Scientist: What is the target?

Colleague: A bacterial 3-hydroxybutyryl-CoA dehydratase, or possibly one domain of it. The site is mainly a helix near its N-terminus, with neighbouring loops and a stretch of strand.

Scientist: The target sequence is: MAPADALASNLANLSSKTGAEVHLSDWLTITQEMVDDFARATRDLQWIHVDAKRAAAESPYKGTIAHGYFTLSLYPYLRGLVDASKPLFPGVKNIINYGINKLRFPNAVPVGSRIRARCRLLAVAEVKNSIELTEEYTVEIDGQSRPACVAECVMRLYF

The starting design, a 65-residue minibinder, is: STEQDRELDRILAAGDVKGLIAFLENVERLTEEQMVKAARFLYRKGLSKTIIKAFKRLRERQAAS

This is the structural model for those sequences.
Amino acid sequence: MAPADALASNLANLSSKTGAEVHLSDWLTITQEMVDDFARATRDLQWIHVDAKRAAAESPYKGTIAHGYFTLSLYPYLRGLVDASKPLFPGVKNIINYGINKLRFPNAVPVGSRIRARCRLLAVAEVKNSIELTEEYTVEIDGQSRPACVAECVMRLYF
Amino acid sequence: STEQDRELDRILAAGDVKGLIAFLENVERLTEEQMVKAARFLYRKGLSKTIIKAFKRLRERQAAS
Repeated sequence: MAPADALASNLANLSSKTGAEVHLSDWLTITQEMVDDFARATRDLQWIHVDAKRAAAESPYKGTIAHGYFTLSLYPYLRGLVDASKPLFPGVKNIINYGINKLRFPNAVPVGSRIRARCRLLAVAEVKNSIELTEEYTVEIDGQSRPACVAECVMRLYF
Repeated sequence: STEQDRELDRILAAGDVKGLIAFLENVERLTEEQMVKAARFLYRKGLSKTIIKAFKRLRERQAAS
């Protein structure tokens, strides 16, 4: 499929979904191993994230919690952008995480919790032979009413 | 519908941009094939903003009904 034809098709399809919930992920259990890996990679080894004994005794959460930024960092995975078996945008060559307009972390995620992402399409634009999407990314915590993360995520689709 | 398909094809064959915009503003539903045909025509004419506007308005009509 020619790149211009792929872009046009995706532009129409995505525009027809503006305002809708476009994605709801499966639940993902947040493990201490995941949090330890993220802590190591980011050099944020604060005890509230990685020291299970101290967190159990001293944290207001009575156990370790995930980093807020970890819940944001899960966007490409939870949104389904990295699963080659279920392509989201026929003919796309690259999907680039372009920016974030807003970001809040209203609620901490205790290790052991299940989270999922709910994504609502806010805006679609065509920019320099790419499609720019803006989505509301909401990370829900199983059993809790306040989300772990609310962000406006901007991605660009190149064909 | 078969009649809707034929109307769309006539508009596209004629190169009738104004007719296509009017068609898109008045339909209640489009098949994926019809959507793709209209979008490709408009995009080749440099009318990407028209694509965005028309299909966003279609969703808005569907949500209101």

How do they meet?

Colleague: The binder's third and fourth helices lie against target Ala8, Leu11 and Ala12, with polar Asp5, Ser9, Ser16 and Glu126 around them. All structures and outcomes here are computed predictions, unverified by measurement.

Scientist: The starting design is the current lead, and each mutant is made from the lead and compared with it. Does Phe55Trp favour binding or disfavour it?

Colleague: It strongly disfavours predicted binding. Binder Phe55, on the fourth helix, rests against target Ala12, Ser15 and Ser16. With tryptophan, no reliable arrangement of the complex emerges, perhaps because the larger ring doesn't fit.

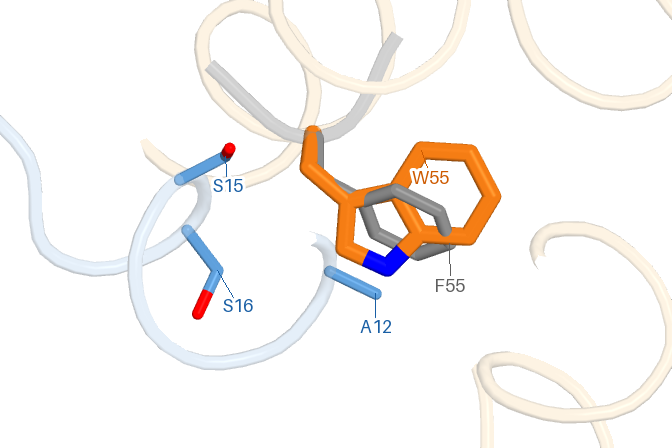
Phe55Trp beside target Ala12, Ser15 and Ser16, with the old side chain gray, the new one orange and target residues blue. Dashes in these pictures mark polar contacts in a single prediction; the text goes by what most predictions agree on, which may be fewer bonds.

Scientist: Would you keep the Gly19Ala mutant or drop it?

Colleague: Either way; predicted binding hardly shifts, so the lead stays. Neither residue at this second-helix position keeps in contact with the target. A hydrogen bond appears elsewhere, from binder Ser48 to target Glu126, without evident benefit.

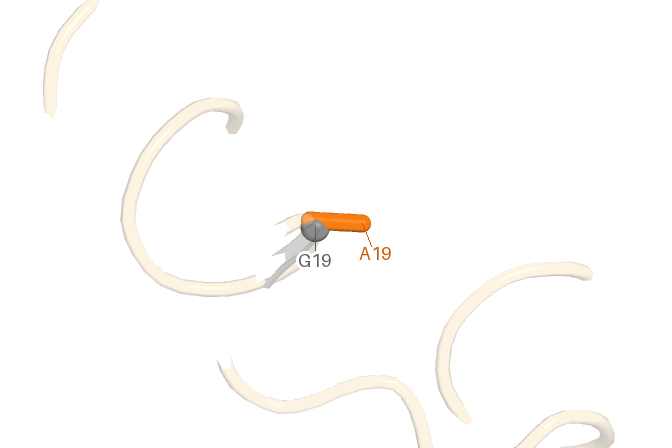
Gly19Ala, with no target residue near enough to draw.

Scientist: What happens to affinity with Thr31Ser?

Colleague: Predicted affinity holds steady, and the lead stands. This binder loop position has no lasting target contact before or after. Binder Tyr43 loses its hydrogen bond to target Asn129, apparently at little cost.

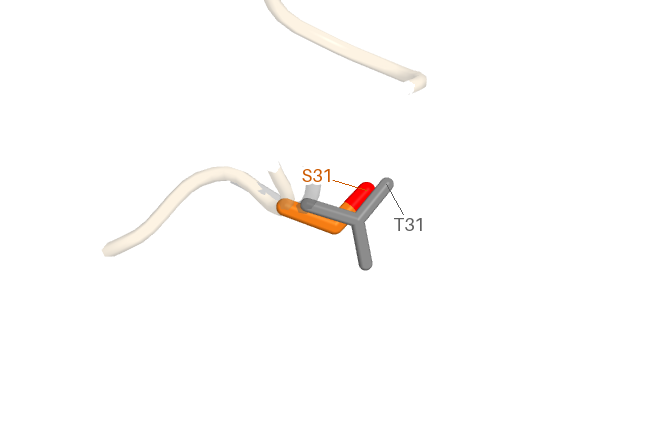
Thr31Ser, with no target residue within drawing range.

Scientist: Are Ser48Arg and Arg59Gln together harmful or helpful to the complex?

Colleague: Very harmful, in the prediction. Both lie on the binder's fourth helix. Arg48 adds a salt bridge to target Glu126, but binder Tyr43 stops nestling against that glutamate. Arg59 reaches target Ser16, Lys17 and Ala20 and hydrogen-bonds to the Thr18 backbone, whereas glutamine retains only Ser16. Neither change can be blamed individually.

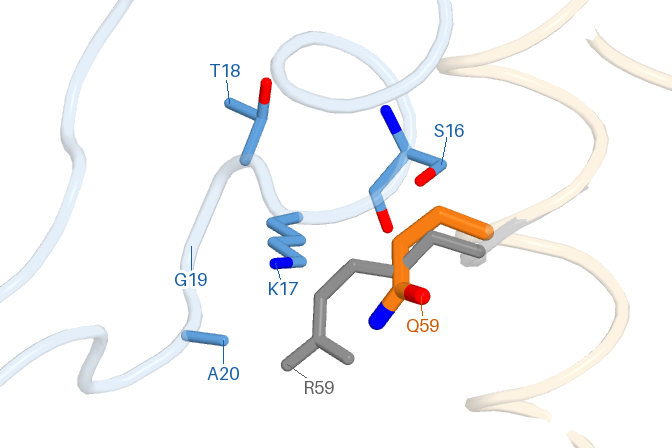
Arg59Gln near target Ser16, Lys17, Thr18 and Ala20.

Scientist: Can the Lys56Asn mutant out-bind the current lead?

Colleague: No, it is predicted to fall far short. Binder Lys56 extends from the fourth helix to lie against target Thr18, while asparagine only grazes Thr18 and Ser15. Lysine's reach probably matters, and asparagine also suits helices less well. A new salt bridge from binder Arg40 to target Asp5 doesn't compensate.

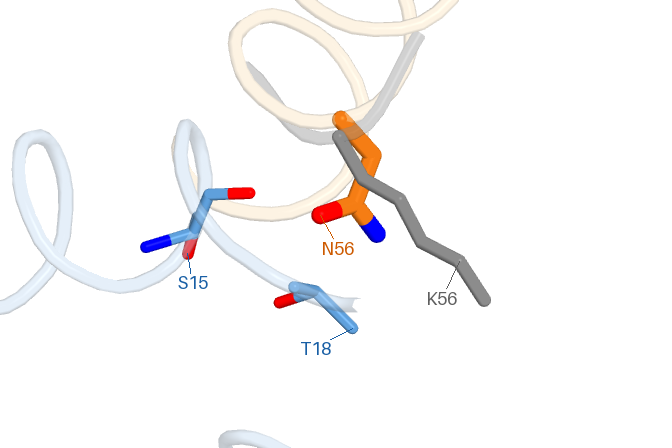
Lys56Asn beside target Ser15 and Thr18.

Scientist: Briefly, how do Val36Ser and Ile52Val together change binding?

Colleague: They boost predicted binding, and this mutant becomes the current lead. On the third helix, Val36 only brushes target Ser9, whereas serine hydrogen-bonds to it, pairing hydroxyl with a polar partner. On the fourth, the shorter Val52 keeps target Leu11 but gives up Ala125. Binder Ser48 also gains a hydrogen bond to target Glu126. This mutant alone can't apportion the credit.

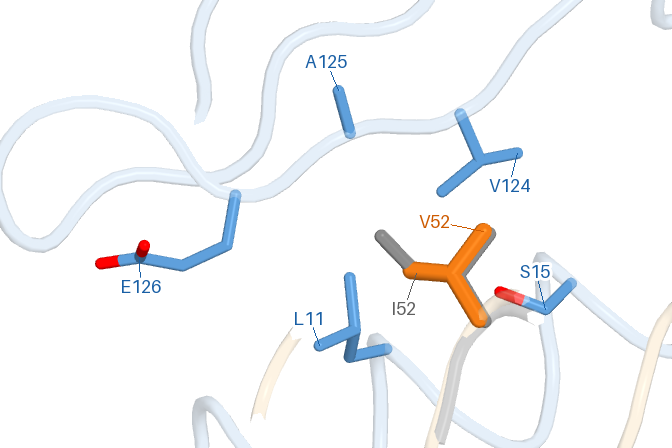
Ile52Val near target Leu11, Ala125 and Glu126.

Scientist: Do Glu32Leu and Ala39Leu together favour binding?

Colleague: They heavily disfavour it in the model. On the binder's third helix, Glu32 skims target Asn13 and Ala39 sits against target Ala8. With both leucines, the binder finds no convincing placement. Crowding near Ala8 is plausible, but either change could contribute.

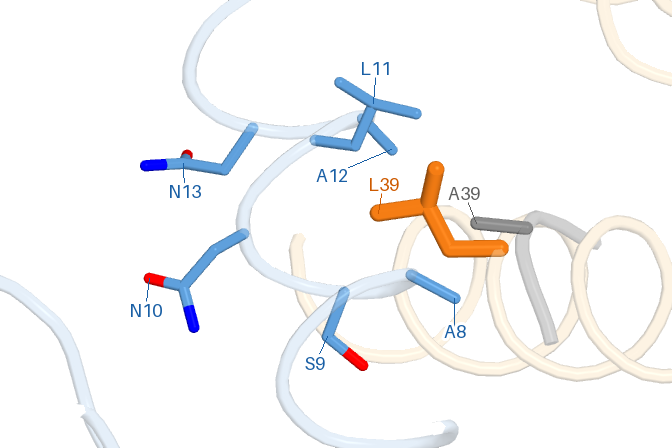
Ala39Leu overlaid on the earlier design's pose, near target Ala8, Ser9 and Ala12.

Scientist: Would you keep Arg59Tyr or drop it?

Colleague: Drop it; predicted binding suffers. In the current lead, binder Arg59 leans only on target Ser16. Tyrosine extends that contact to Thr18, Gly19 and Ala20, yet does worse. The contacts don't explain the loss, but covering more target is no guarantee of improvement.

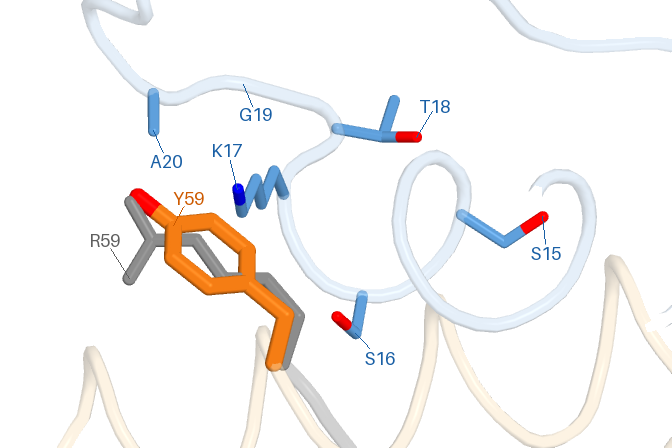
Arg59Tyr beside target Ser16, Thr18, Gly19 and Ala20.

Scientist: Describe the change in affinity from Arg40Ile.

Colleague: Predicted affinity rises, making this the current lead. Binder Arg40, on the third helix, lies against target Asp5 without a salt bridge in the preceding lead, and isoleucine keeps that contact. A less flexible side chain may pay less to settle there, though the contacts themselves show no reason.

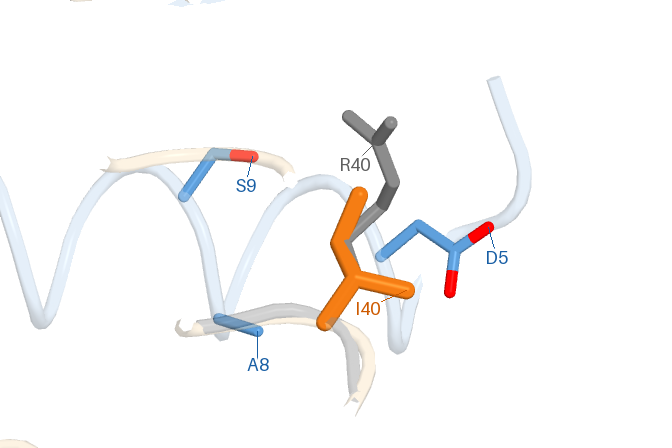
Arg40Ile near target Asp5, Ala8 and Ser9.

Scientist: Is Ala54Leu harmful or helpful?

Colleague: Neither; it is predicted to be roughly neutral and isn't carried forward. Although position 54 is on the binder's fourth helix, neither side chain steadily engages the target, so the added bulk seems to go unused.

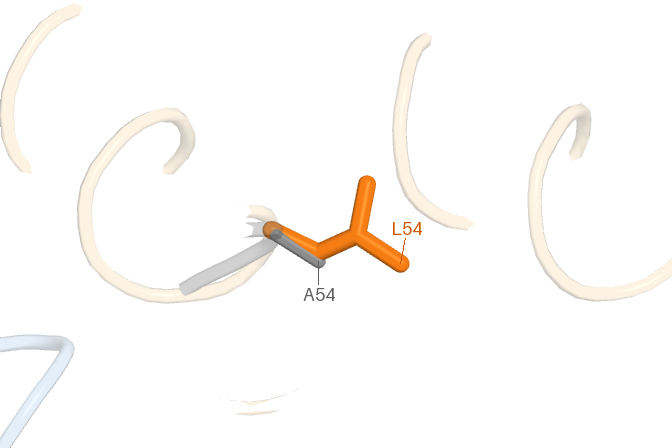
Ala54Leu, with no target residue close enough to show.

Scientist: Can Arg59Gly out-bind the current lead?

Colleague: Yes, by the prediction, and it takes over as lead. Glycine scarcely reaches target Ser16, where arginine makes contact, and binder Phe55 lets go of target Ser15 and Ser16. Lost contacts don't explain a gain. Since tyrosine does worse, and so does the mutant containing glutamine, this edge may prefer little bulk.

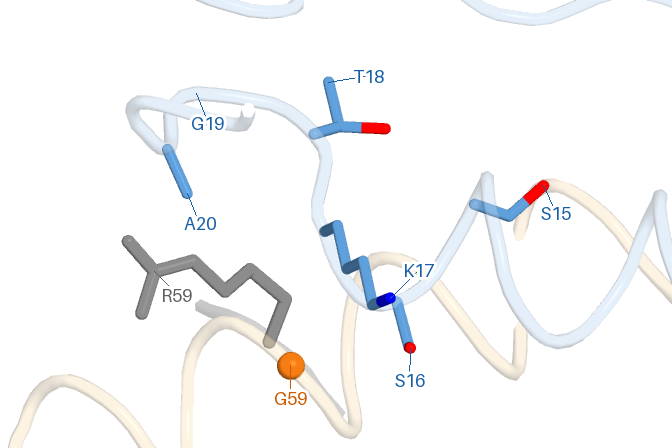
Arg59Gly near target Ser16 and the neighbouring Lys17 and Thr18.

Scientist: What do Ile51Trp and Val52Tyr do together?

Colleague: They severely erode predicted binding. On the fourth helix, Trp51 keeps target Leu11 but trades Ala12 for Ala8. Tyr52 keeps Leu11, adds Ala125 and hydrogen-bonds to the Glu126 backbone. Elsewhere, binder Met35 moves from target Ala12 to Ser16, and binder Ser48 loses Glu126. Binder Glu32 gains target Asn13 and a salt bridge to Lys17. The two rings together probably push the binder out of its snug position.

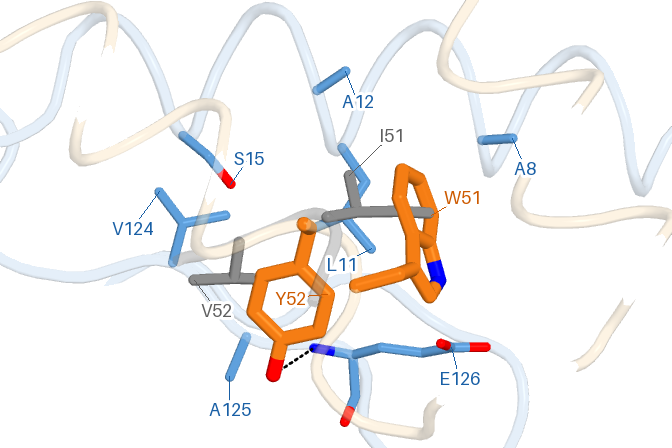
Ile51Trp and Val52Tyr among target Ala8, Leu11, Ala12, Ala125 and Glu126.

Scientist: Does Val52Ile favour binding or disfavour it?

Colleague: Neither, the prediction suggests, so valine stays. Isoleucine keeps target Leu11 and recovers Ala125 to no clear advantage. That hints that Ser36 drives the earlier paired gain, although the lead has acquired other changes since.

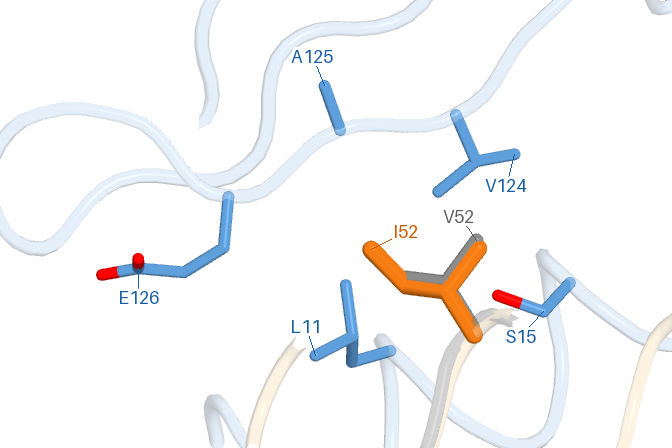
Val52Ile beside target Leu11 and Ala125.

Scientist: Would you keep or drop Ala39Leu on its own?

Colleague: Drop it; predicted binding suffers badly. Where binder Ala39 meets target Ala8, leucine meets Ala12 instead. Binder Met35 loses target Ala12, Ser36 loses its hydrogen bond to Ser9, and Ile40 loses Asp5. Leucine seems to wedge the helices apart, which could also account for the result with Glu32Leu.

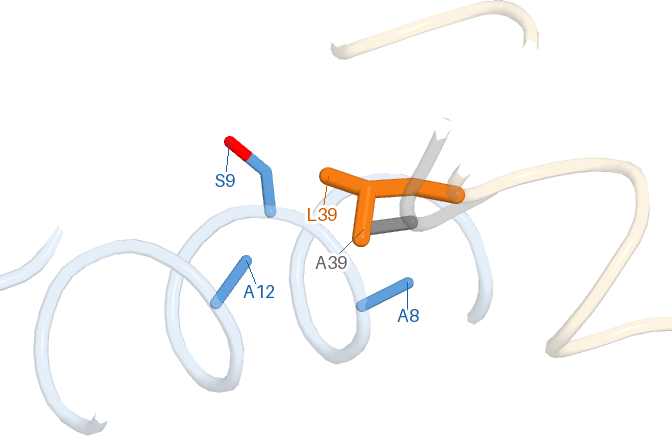
Ala39Leu against target Ala8, Ser9 and Ala12.

Scientist: How does affinity respond to Arg44Glu?

Colleague: Predicted affinity stays about level, and arginine remains. Binder Arg44, on the third helix, forms a salt bridge with target Asp5, while glutamate puts a like charge nearby. That would ordinarily repel, so perhaps water screens this pair and the bridge contributes little.

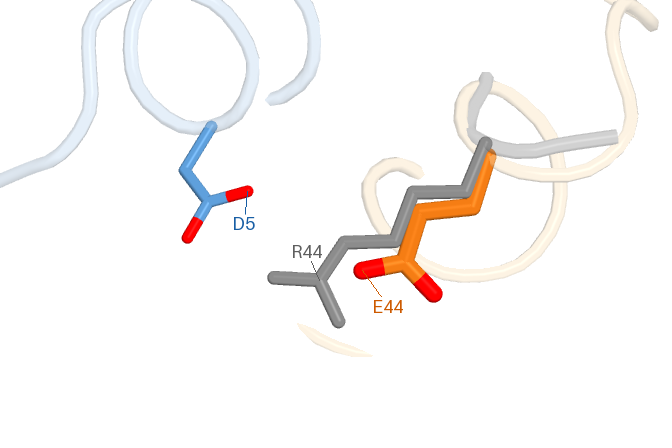
Arg44Glu beside target Asp5.

Scientist: Is Met35Leu helpful or harmful to the complex?

Colleague: Roughly neutral in the model, so the lead is unchanged. Binder Met35, on the third helix, covers target Ala12. Leucine does too, and adds Ser9 and Asn13. Either hydrophobic side chain appears adequate.

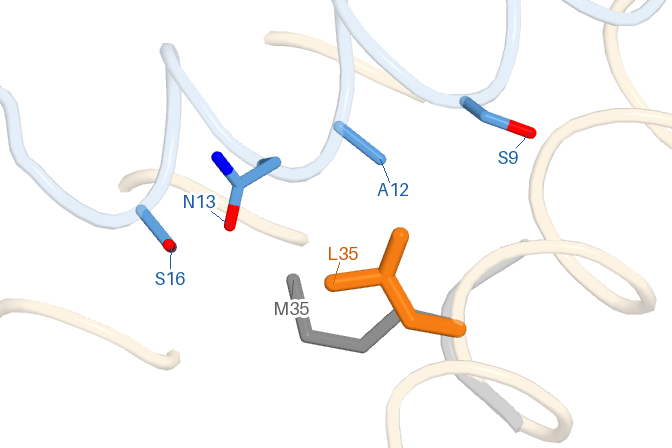
Met35Leu near target Ser9, Ala12 and Asn13.

Scientist: Can the mutant with Arg44Ile and Phe55Tyr out-bind the current lead?

Colleague: No, its predicted binding falls short. Ile44 gives up the salt bridge to target Asp5 and keeps no stable contact. Tyr55 retains target Ala12 and adds Ser15, while binder Met35 loses Ala12. Given the tolerance of Arg44Glu and the cost of Phe55Trp, tyrosine is the likelier cause, but it isn't isolated.

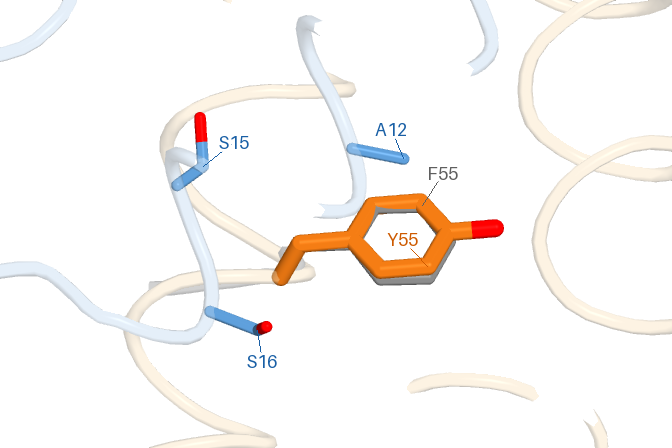
Phe55Tyr beside target Ala12, Ser15 and Ser16.

Scientist: Which design is best overall?

Colleague: The one carrying Val36Ser, Arg40Ile, Ile52Val and Arg59Gly. It is predicted to bind far better than the start, with a confidently modelled interface.

Its sequence is: STEQDRELDRILAAGDVKGLIAFLENVERLTEEQMSKAAIFLYRKGLSKTIVKAFKRLGERQAAS

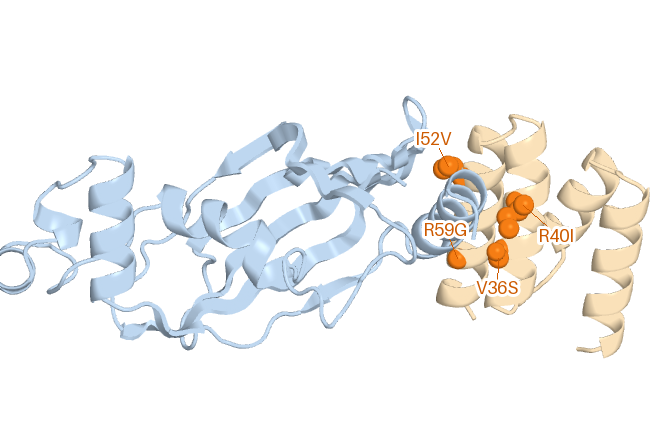
The final complex, with the target pale blue, the binder pale orange and side chains that differ from the start as orange spheres.

Scientist: So what does this target want from a binder?

Colleague: The predictions favour a close hydrophobic fit over target Ala8, Leu11 and Ala12. On the binder, that means small Ala39, methionine or leucine at 35, Ile51, valine or isoleucine at 52, and Phe55. Binder Tyr43 spans target Ala4, Leu7 and Ala8 and hydrogen-bonds to Glu126 and Asn129, though no mutant tests it directly.

Around that core, they favour binder Ser36 and Ser48 as hydrogen-bond partners for target Ser9 and Glu126, Ile40 against Asp5, long Lys56 against Thr18, and glycine at 59. The charge at binder position 44 seems to matter little. They argue against leucine at 39, tryptophan at 55, paired large rings at 51 and 52, asparagine at 56 and tyrosine at 59. Extra contacts and salt bridges appear worth little when the central fit is disturbed.